What an ANTAR domain protein asks of a nanobody

What is the target? It is an ANTAR domain-containing protein from Streptomyces, and the sequence used here may be only one domain of it. ANTAR domains are best known as RNA-binding modules in bacterial regulatory proteins.

The target sequence is: MHWSTEPARADDVITRVQSVIASKATLEIAKGMIAQYADTTITEAAQLLTAYARQRRLRLTDTVQALVTRGMNPAAVVEAKPRT

What is the binder? It is a nanobody of 117 residues, numbered here straight along the chain rather than by an antibody scheme. Its three variable loops are called CDR1, CDR2 and CDR3.

The starting sequence is: DVQLVESGGGVVQPGGSLRLSCVASGYTSGISSMGWYRQAPGKEREKVAHIYRVGIIFYADSAKGRFTISRDESKNTVYLQMNSLRPEDTAAYYCRARNFGRGLDYWGQGTLVTVSS

Predicted complex (target, then binder):
């Protein structure tokens, strides 16, 4: 009788780890960009970023990527009006 | 041009309460955040609390649990409710309004808070 095992692909694991590391790095960069723009702390910058994404129903990671790639200005986050 | 007028300062005993008000007038459109700073004699001015237009609020560690910032948008007014006051809270309290889009800062003239037995 024959049983087969399909071990987890090493590149799948590596890709997942690299994605997590890149996401954490870009999040810290985005927080720094906002903190510098608003002359505030990293903690405050994180809350501003999270509130912006939540109120606009965006993924946080998409917002972070837009900031880091300069597709979005930190002013958009800091000066956001509340959504109804 | 924006003018900020603080009020509500005074002398209180330790454990007492005060409520500060800051009224903004003039060209108040575009104000991105408003908040409170304080400066004790011989010390640098420090953040106490502020509120962003989006409604997010921040407190300095020294203010957490004792101070509450709030906003009345219809009156362009920000309040600081200060409870459980301590002698180390003695300072001139300044209102600050920021317009990040224009890179402008505005400060009030300050209101004095003295906490002493």
């Amino acid at each position: 009788m024959h049983w087969s095992t399909e071990p987890a692909r090493a590149d799948d694991v590596i890709t997942r780890v690299q994605s997590v590391i890149a996401s954490k790095a870009t999040l810290e960069i985005a927080k720094g960009m906002i903190a510098q723009y608003a002359d505030t702390t990293i903690t405050e910058a994180a809350q501003l970023l999270t509130a912006y994404a939540r109120q606009r129903r965006l993924r946080l990671t998409d917002t972070v990527q837009a900031l880091v790639t300069r597709g979005m200005n930190p002013a958009a986050v800091v000066e956001a009006k509340p959504r109804t | 041009d924006v003018q900020l007028v603080e009020s509500g300062g005074g002398v209180v005993q330790p454990g007492g309460s005060l409520r500060l008000s800051c009224v903004a007038s003039g060209y108040t459109s575009g104000i991105s955040s408003m908040g409170w700073y304080r400066q004790a004699p011989g010390k640098e001015r420090e953040k106490v609390a502020h509120i962003y237009r989006v409604g997010i609020i921040f407190y300095a560690d020294s203010a957490k649990g004792r101070f509450t910032i709030s906003r009345d948008e219809s009156k362009n007014t920000v309040y600081l409710q200060m409870n459980s006051l301590r002698p180390e809270d003695t300072a001139a309290y300044y209102c600050r309004a920021r317009n990040f889009g224009r890179g402008l800062d505005y400060w009030g003239q300050g209101t004095l808070v003295t906490v002493s037995s």

Where is the site? It lies on helices carrying Y37, A38, E44, Q47, L48, A51, Y52, Q55, V78 and E79 of the target, and on loops carrying its D39, A80, K81 and P82. The surface mixes small greasy patches with charged residues: acidic D39, E44 and E79, and basic K81.

How far can the results be trusted? Everything here is computed: a structure prediction model supplies both the poses and the scores that decide each outcome, and nothing has been measured in a laboratory. Each round edits the parent, meaning the best design so far, and an edit is carried forward only if the result is predicted to beat that parent.

Are I to D at position 56 and F to M at position 100 likely to strengthen binding? I56 sits in CDR2 and F100 in CDR3. The model cannot place the starting design reliably, so the old contacts of both residues are unknown.

No, the pair probably weakens it. The variant has no reliable pose either, so there are no contacts to explain the result or to divide the blame. The parent is unchanged.

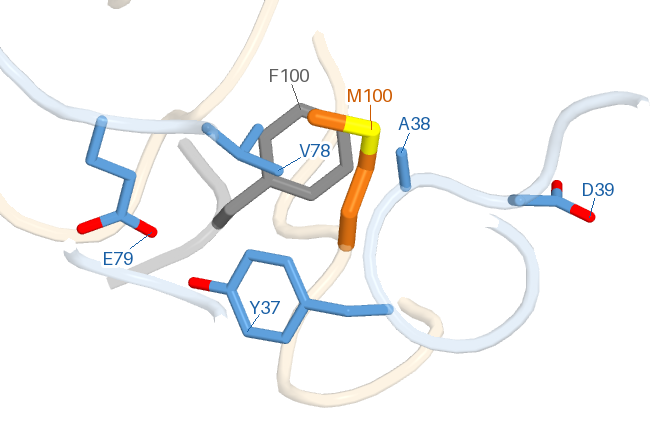
Close-up of the F to M edit at position 100, old side chain gray and new one orange, with target residues Y37, A38, D39, V78 and E79 in blue. Throughout, dashed lines are the polar contacts of just the one model drawn; the text counts only contacts that most of the models share.

Does R to P at position 53 improve binding, or is it a liability? R53 is a positively charged residue in CDR2, and what it touched is still unknown.

It improves binding, by prediction. P53 now rests against the target's E79 and K81. A likely reason is that the edit removes a positive charge from the neighborhood of K81, which is also positive. The edit is kept, and P53 joins the parent.

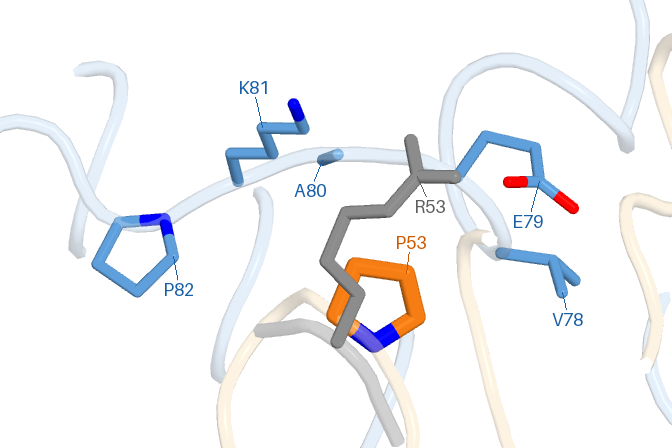
Close-up of the R to P edit at position 53, with target residues V78, E79, A80, K81 and P82.

What is the binding consequence of F to L at position 100? In the parent, F100 of CDR3 lies against the target's Y37, A38 and V78, while its backbone hydrogen-bonds to Y37 and E79.

Reduced binding is predicted. The model no longer finds a dependable pose, so L100 has no contacts to report. Leucine is greasy but has no aromatic ring, which may matter beside Y37. The parent keeps F100.

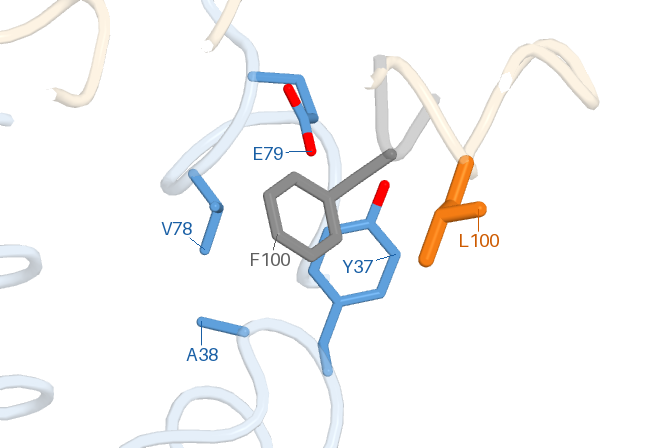
Close-up of the F to L edit at position 100, with target residues Y37, A38, V78 and E79.

Does V to I at position 54 represent an improvement in binding to the target? V54, in CDR2, sits on the target's A51, and its backbone hydrogen-bonds to Q55 and to the backbone of A80.

Yes, and a large one by prediction. I54 reaches A51, Y52, Q55 and A80, and keeps the backbone bond to A80. Elsewhere, the side chain of the binder's K47 gains a hydrogen bond to the backbone of D39, Y52 of the binder meets A38, and F58 meets T41. Isoleucine is slightly larger than valine, which probably lets it cover more of this patch. I54 enters the parent.

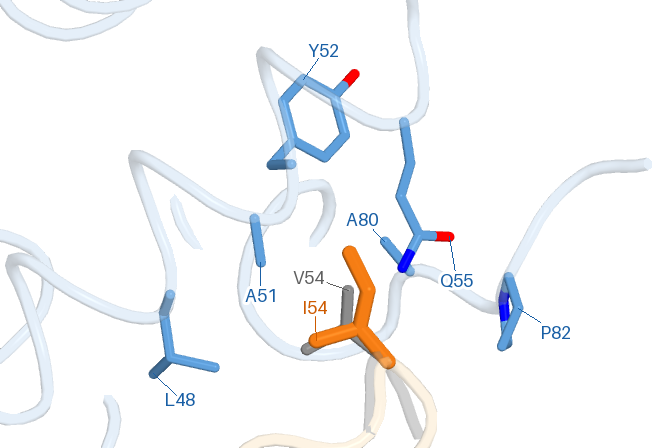
Close-up of the V to I edit at position 54, with target residues L48, A51, Y52, Q55, A80 and P82.

Is binding predicted to get better or worse after F to L at position 100, now that the parent carries I54? F100 touches Y37, A38, V78 and E79 of the target, with backbone hydrogen bonds to Y37 and E79.

Worse, by prediction. This time the pose holds and both backbone bonds survive, but the leucine side chain meets only Y37. New contacts from the binder's S32 and N99 to E79, and from R98 to the backbone of A38, do not make up for it, and F58 loses T41. The smaller, ring-free side chain seems to fill the space less well. F100 stays.

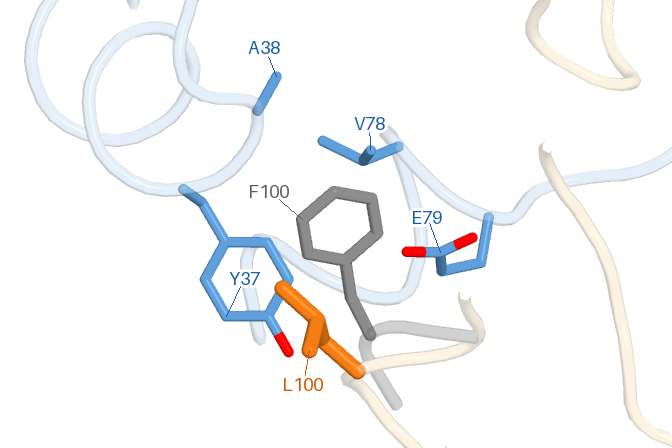
Close-up of the F to L edit at position 100 in the newer parent, with target residues Y37, A38, V78 and E79.

Can one order S to K at position 32 together with Y to L at position 52 without worrying about losing binding? S32, in CDR1, hydrogen-bonds to the target's E79. Y52, in CDR2, lies over A38, L48 and V78.

No, binding is predicted to drop sharply. The model gives no trustworthy pose for the variant. Losing the aromatic ring at position 52 may contribute, but the two edits came together and neither can be singled out. The parent stands.

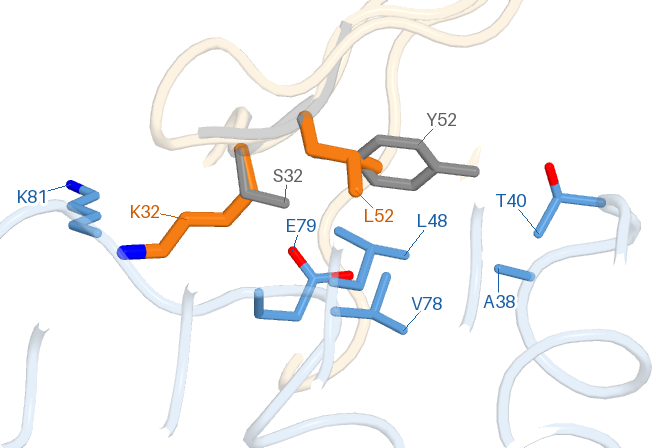
Close-up of the Y to L edit at position 52 and the S to K edit at position 32, with the variant laid onto the earlier design's pose, near target residues A38, T40, L48, V78, E79 and K81.

Is N to D at position 99 likely to strengthen binding? N99, in CDR3, makes only slight contact with the target's E79.

No, it probably weakens it. D99 has no lasting contact with the target. I56 of the binder loses Q47, and F58 trades T41 for L48. Aspartate brings a negative charge toward the negative E79, so repulsion is a plausible cause. The parent retains N99.

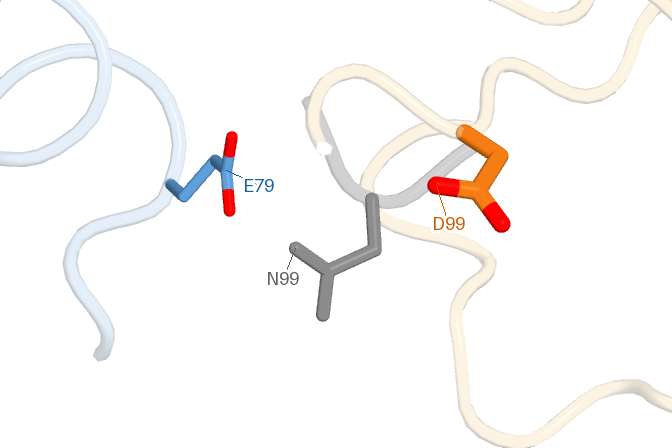
Close-up of the N to D edit at position 99, with target residue E79.

Does S to I at position 33 improve binding, or is it a liability? S33 is in CDR1 and has no lasting contact with the target.

It improves binding, by prediction, even though I33 does not settle on the target either. The changes are elsewhere: the binder's S32 packs against E79, H50 hydrogen-bonds to E44, and Y52 swaps A38 for E44. K47 loses its bond to the backbone of D39, and F58 loses T41. The gain may be indirect, but the contacts do not show how. I33 is carried forward.

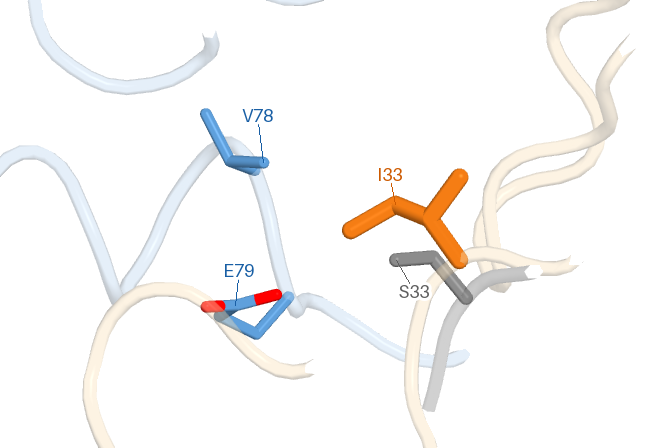
Close-up of the S to I edit at position 33, with target residues V78 and E79.

What is the predicted effect of F to L at position 100 in this parent? F100 covers the target's Y37, A38 and V78, and its backbone hydrogen-bonds to E79.

Reduced binding is predicted. L100 keeps Y37, A38 and the backbone bond but gives up V78, and the binder's Y52 lets go of E44. Again, the likeliest reason is that leucine offers less surface and no ring. F100 remains.

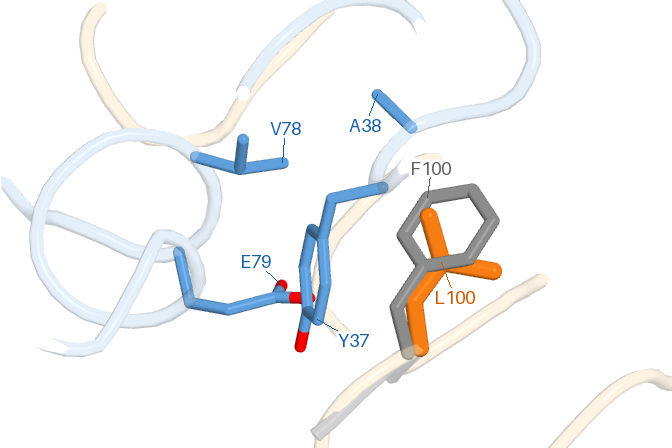
Close-up of the F to L edit at position 100 in the parent carrying I33, with target residues Y37, A38, V78 and E79.

Does the variant with P to I at position 53 and F to R at position 58 represent an improvement? Both positions are in CDR2. P53 sits on the target's K81, and F58 just grazes E44.

No, it is a marked regression by prediction. The reliable pose disappears, so neither new residue has contacts to examine. Arginine's charge is opposite to that of E44, so simple charge matching does not account for the loss, and the edits cannot be separated. Neither is kept.

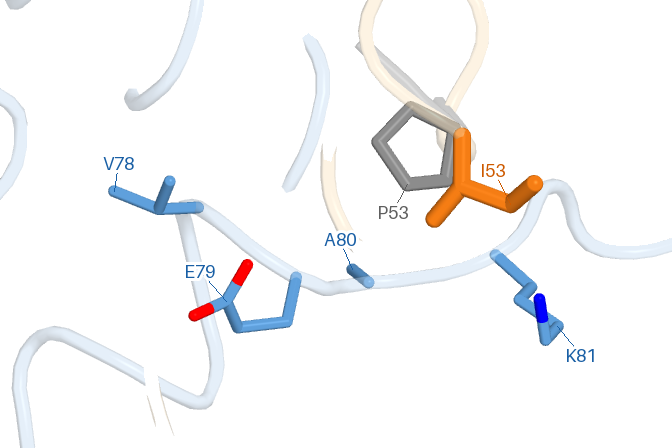
Close-up of the P to I edit at position 53, with the variant laid onto the earlier design's pose, near target residues V78, E79, A80 and K81.

Is binding predicted to improve or suffer after P to R at position 53, I to G at position 56 and F to Y at position 100? P53 touches K81 of the target, I56 covers Q47, L48 and A51, and F100 covers Y37, A38 and V78 with a backbone hydrogen bond to E79.

It suffers badly, by prediction. R53 touches K81 and P82 but sets two positive charges close together. G56 has no side chain and only skims its old partners. Y100 keeps Y37, A38 and the backbone bond, exchanging V78 for E79. The binder's H50 also loses its bond to E44. The charge clash and the missing side chain are both plausible causes, but the round cannot rank the three edits. The parent is unchanged.

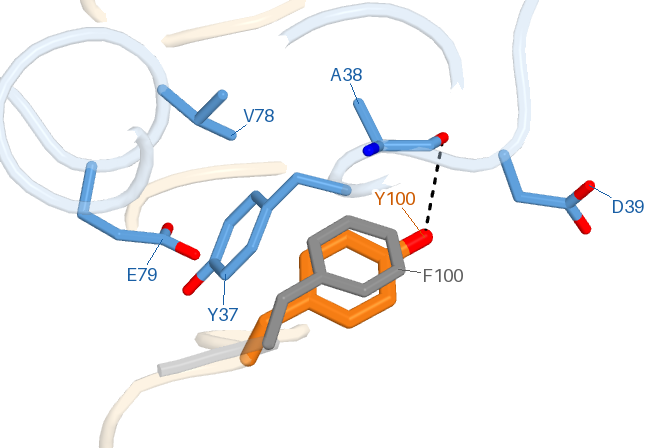
Close-up of the F to Y edit at position 100, with target residues Y37, A38, D39, V78 and E79.

Can one order I to D at position 56, this time alone, without worrying about losing binding? I56 lies on the target's Q47, L48 and A51.

No, binding is predicted to fall heavily. D56 still meets Q47 and L48 but loses A51 and lies near E44, which is also negative. The binder's H50 loses its hydrogen bond to E44, and F100 loses V78. Repulsion between like charges is the natural inference. I56 stays.

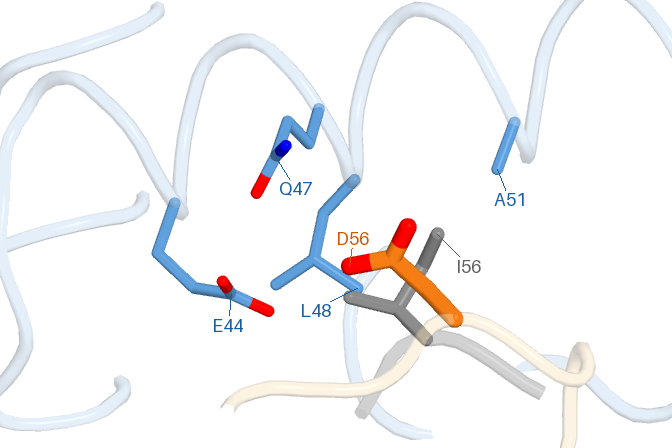
Close-up of the I to D edit at position 56, with target residues E44, Q47, L48 and A51.

Is S to K at position 32, on its own, likely to strengthen binding? S32 both hydrogen-bonds to and packs against the target's E79.

No, it probably weakens it. K32 still leans on E79 but without the hydrogen bond, and this loss may be the reason. An opposite charge is evidently not enough here, nor are new contacts from I33 to V78 and E79 and from K47 to the backbone of D39. S32 stays.

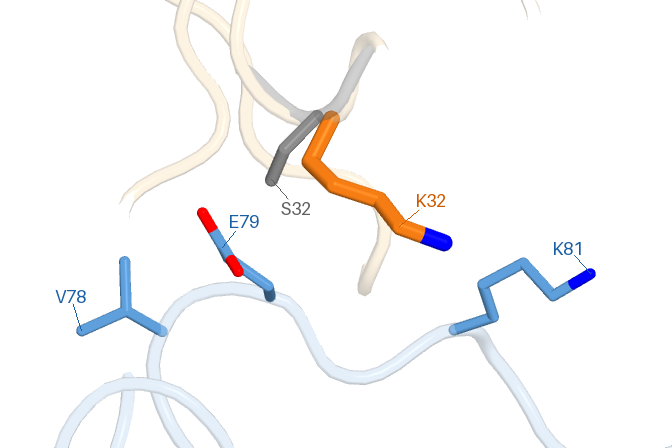
Close-up of the S to K edit at position 32, with target residues V78, E79 and K81.

Does F to Y at position 58 improve binding, or is it a liability? F58 makes only light contact with the target's E44.

Neither; it is predicted to be neutral. Y58 settles more firmly on E44, yet this brings no clear gain. Both side chains are aromatic and similar in size, which may be why they score alike. With no improvement, the parent keeps F58.

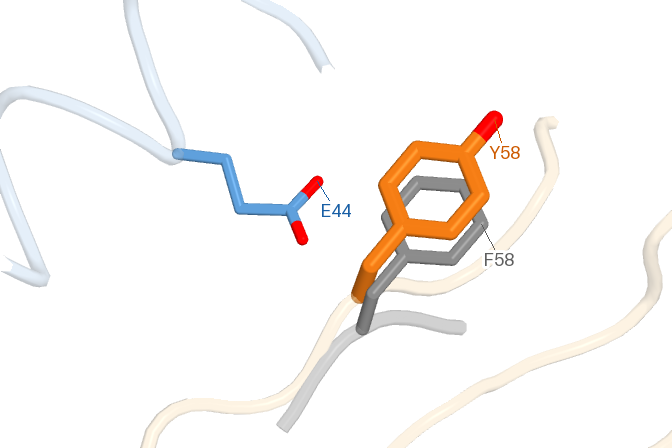
Close-up of the F to Y edit at position 58, with target residue E44.

What is the binding consequence of I to T at position 56 with I to A at position 57? I56 covers the target's Q47, L48 and A51, while its CDR2 neighbor I57 has no lasting contact.

Enhanced binding is predicted. That is surprising, because T56 touches only L48 and A57 touches nothing. F58 of the binder gains Q47, but Y52 loses E44 and F100 loses V78. The contacts do not explain the gain, and the two edits are not separated. Both are carried forward.

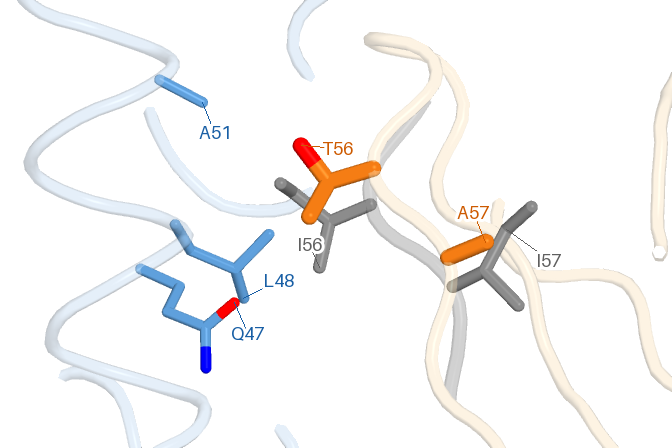
Close-up of the I to T edit at position 56 and the I to A edit at position 57, with target residues Q47, L48 and A51.

Does the variant with S to I at position 32, F to L at position 58 and F to L at position 100 represent an improvement? S32 brushes V78 and E79 of the target, F58 packs on E44 and Q47, and F100 on Y37, A38 and D39.

No, it is a large regression by prediction. I32 meets E79, L58 keeps both partners, and L100 loses D39. The binder's H50 also drops its bond to E44. The loss of the ring at position 100 is a reasonable suspect, but the round does not isolate it. The parent stands.

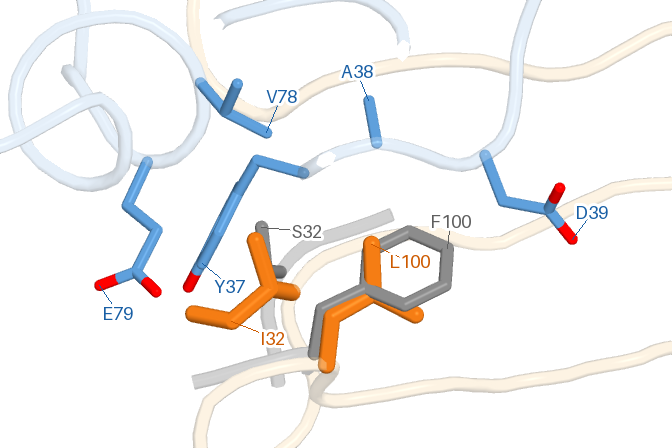
Close-up of the F to L edit at position 100 and the S to I edit at position 32, with target residues Y37, A38, D39, V78 and E79.

Is binding predicted to get better or worse after Y to W at position 52, T to L at position 56 and G to A at position 101? Y52 lies on the target's L48 and V78, T56 touches L48, and G101, in CDR3, hydrogen-bonds to Y37 through its backbone.

Better, by prediction. W52 covers A38, E44, L48 and V78 and also hydrogen-bonds to E44. L56 reaches Q47 as well as L48, and A101 keeps the backbone bond. Elsewhere in the binder, S32 gains V78, H50 packs on E44, and E73 packs on K81. Tryptophan's larger aromatic surface is a plausible contributor, though the three edits share the credit. All three are kept.

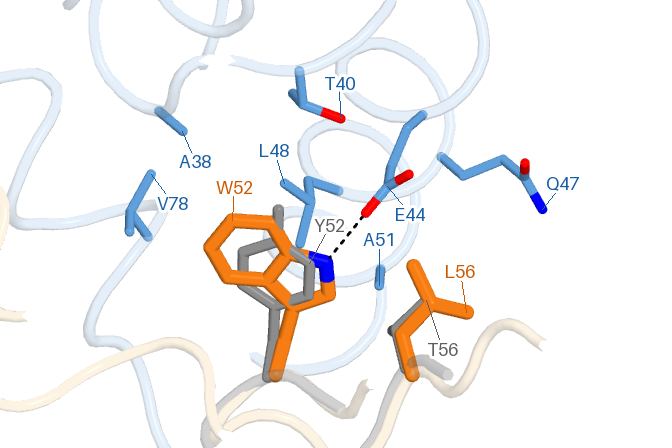
Close-up of the Y to W edit at position 52 and the T to L edit at position 56, with target residues A38, T40, E44, Q47, L48, A51 and V78.

Which design is best overall? It is this parent, which differs from the start by I33, W52, P53, I54, L56, A57 and A101. Its binding is predicted to be far stronger than that of the starting design, and the model now places it with confidence.

The final sequence is: DVQLVESGGGVVQPGGSLRLSCVASGYTSGISIMGWYRQAPGKEREKVAHIWPIGLAFYADSAKGRFTISRDESKNTVYLQMNSLRPEDTAAYYCRARNFARGLDYWGQGTLVTVSS

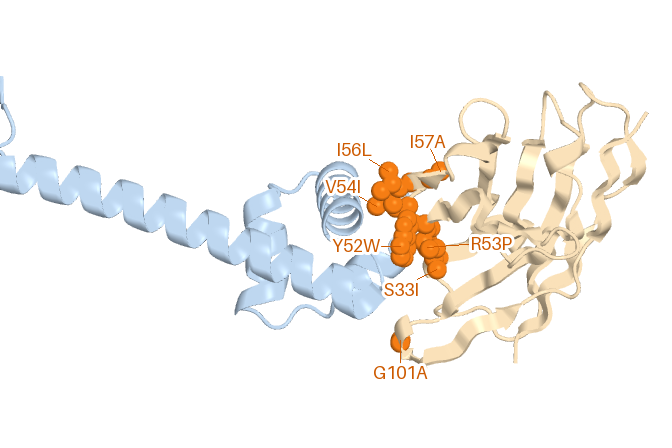
The whole final complex, target pale blue and binder pale orange, with the side chains that differ from the start shown as orange spheres.

What, then, does this target want from a binder? The predictions favor a greasy CDR2 with an aromatic residue in CDR3. I54 has the clearest support, since its single edit brought a large predicted gain on the patch around A51 and A80. Phenylalanine is favored at position 100, against Y37 and A38: leucine alone did worse in three different parents, while methionine and tyrosine failed only alongside other edits. A broad aromatic residue at position 52 looks useful over A38, L48 and V78, though it was never tested alone. Position 58 accepts phenylalanine or tyrosine equally.

What should be avoided? Chiefly, negative charge near the target's acidic residues: aspartate did worse at position 56, near E44, and at position 99, near E79. Position 56 otherwise accepts isoleucine, threonine or leucine, though the last two arrived with other edits. Position 53 favors proline over arginine, which sits badly beside K81. Serine suits position 32 better than lysine, even facing E79. Polar partners may still matter: in the final model, the binder's R98 pairs with D39, E73 with K81, and H50 and W52 bond to E44, although the roles of R98, E73 and H50 were never tested by editing them. Finally, I33 is predicted to help without touching the target, and the separate effects of A57 and A101 remain unknown.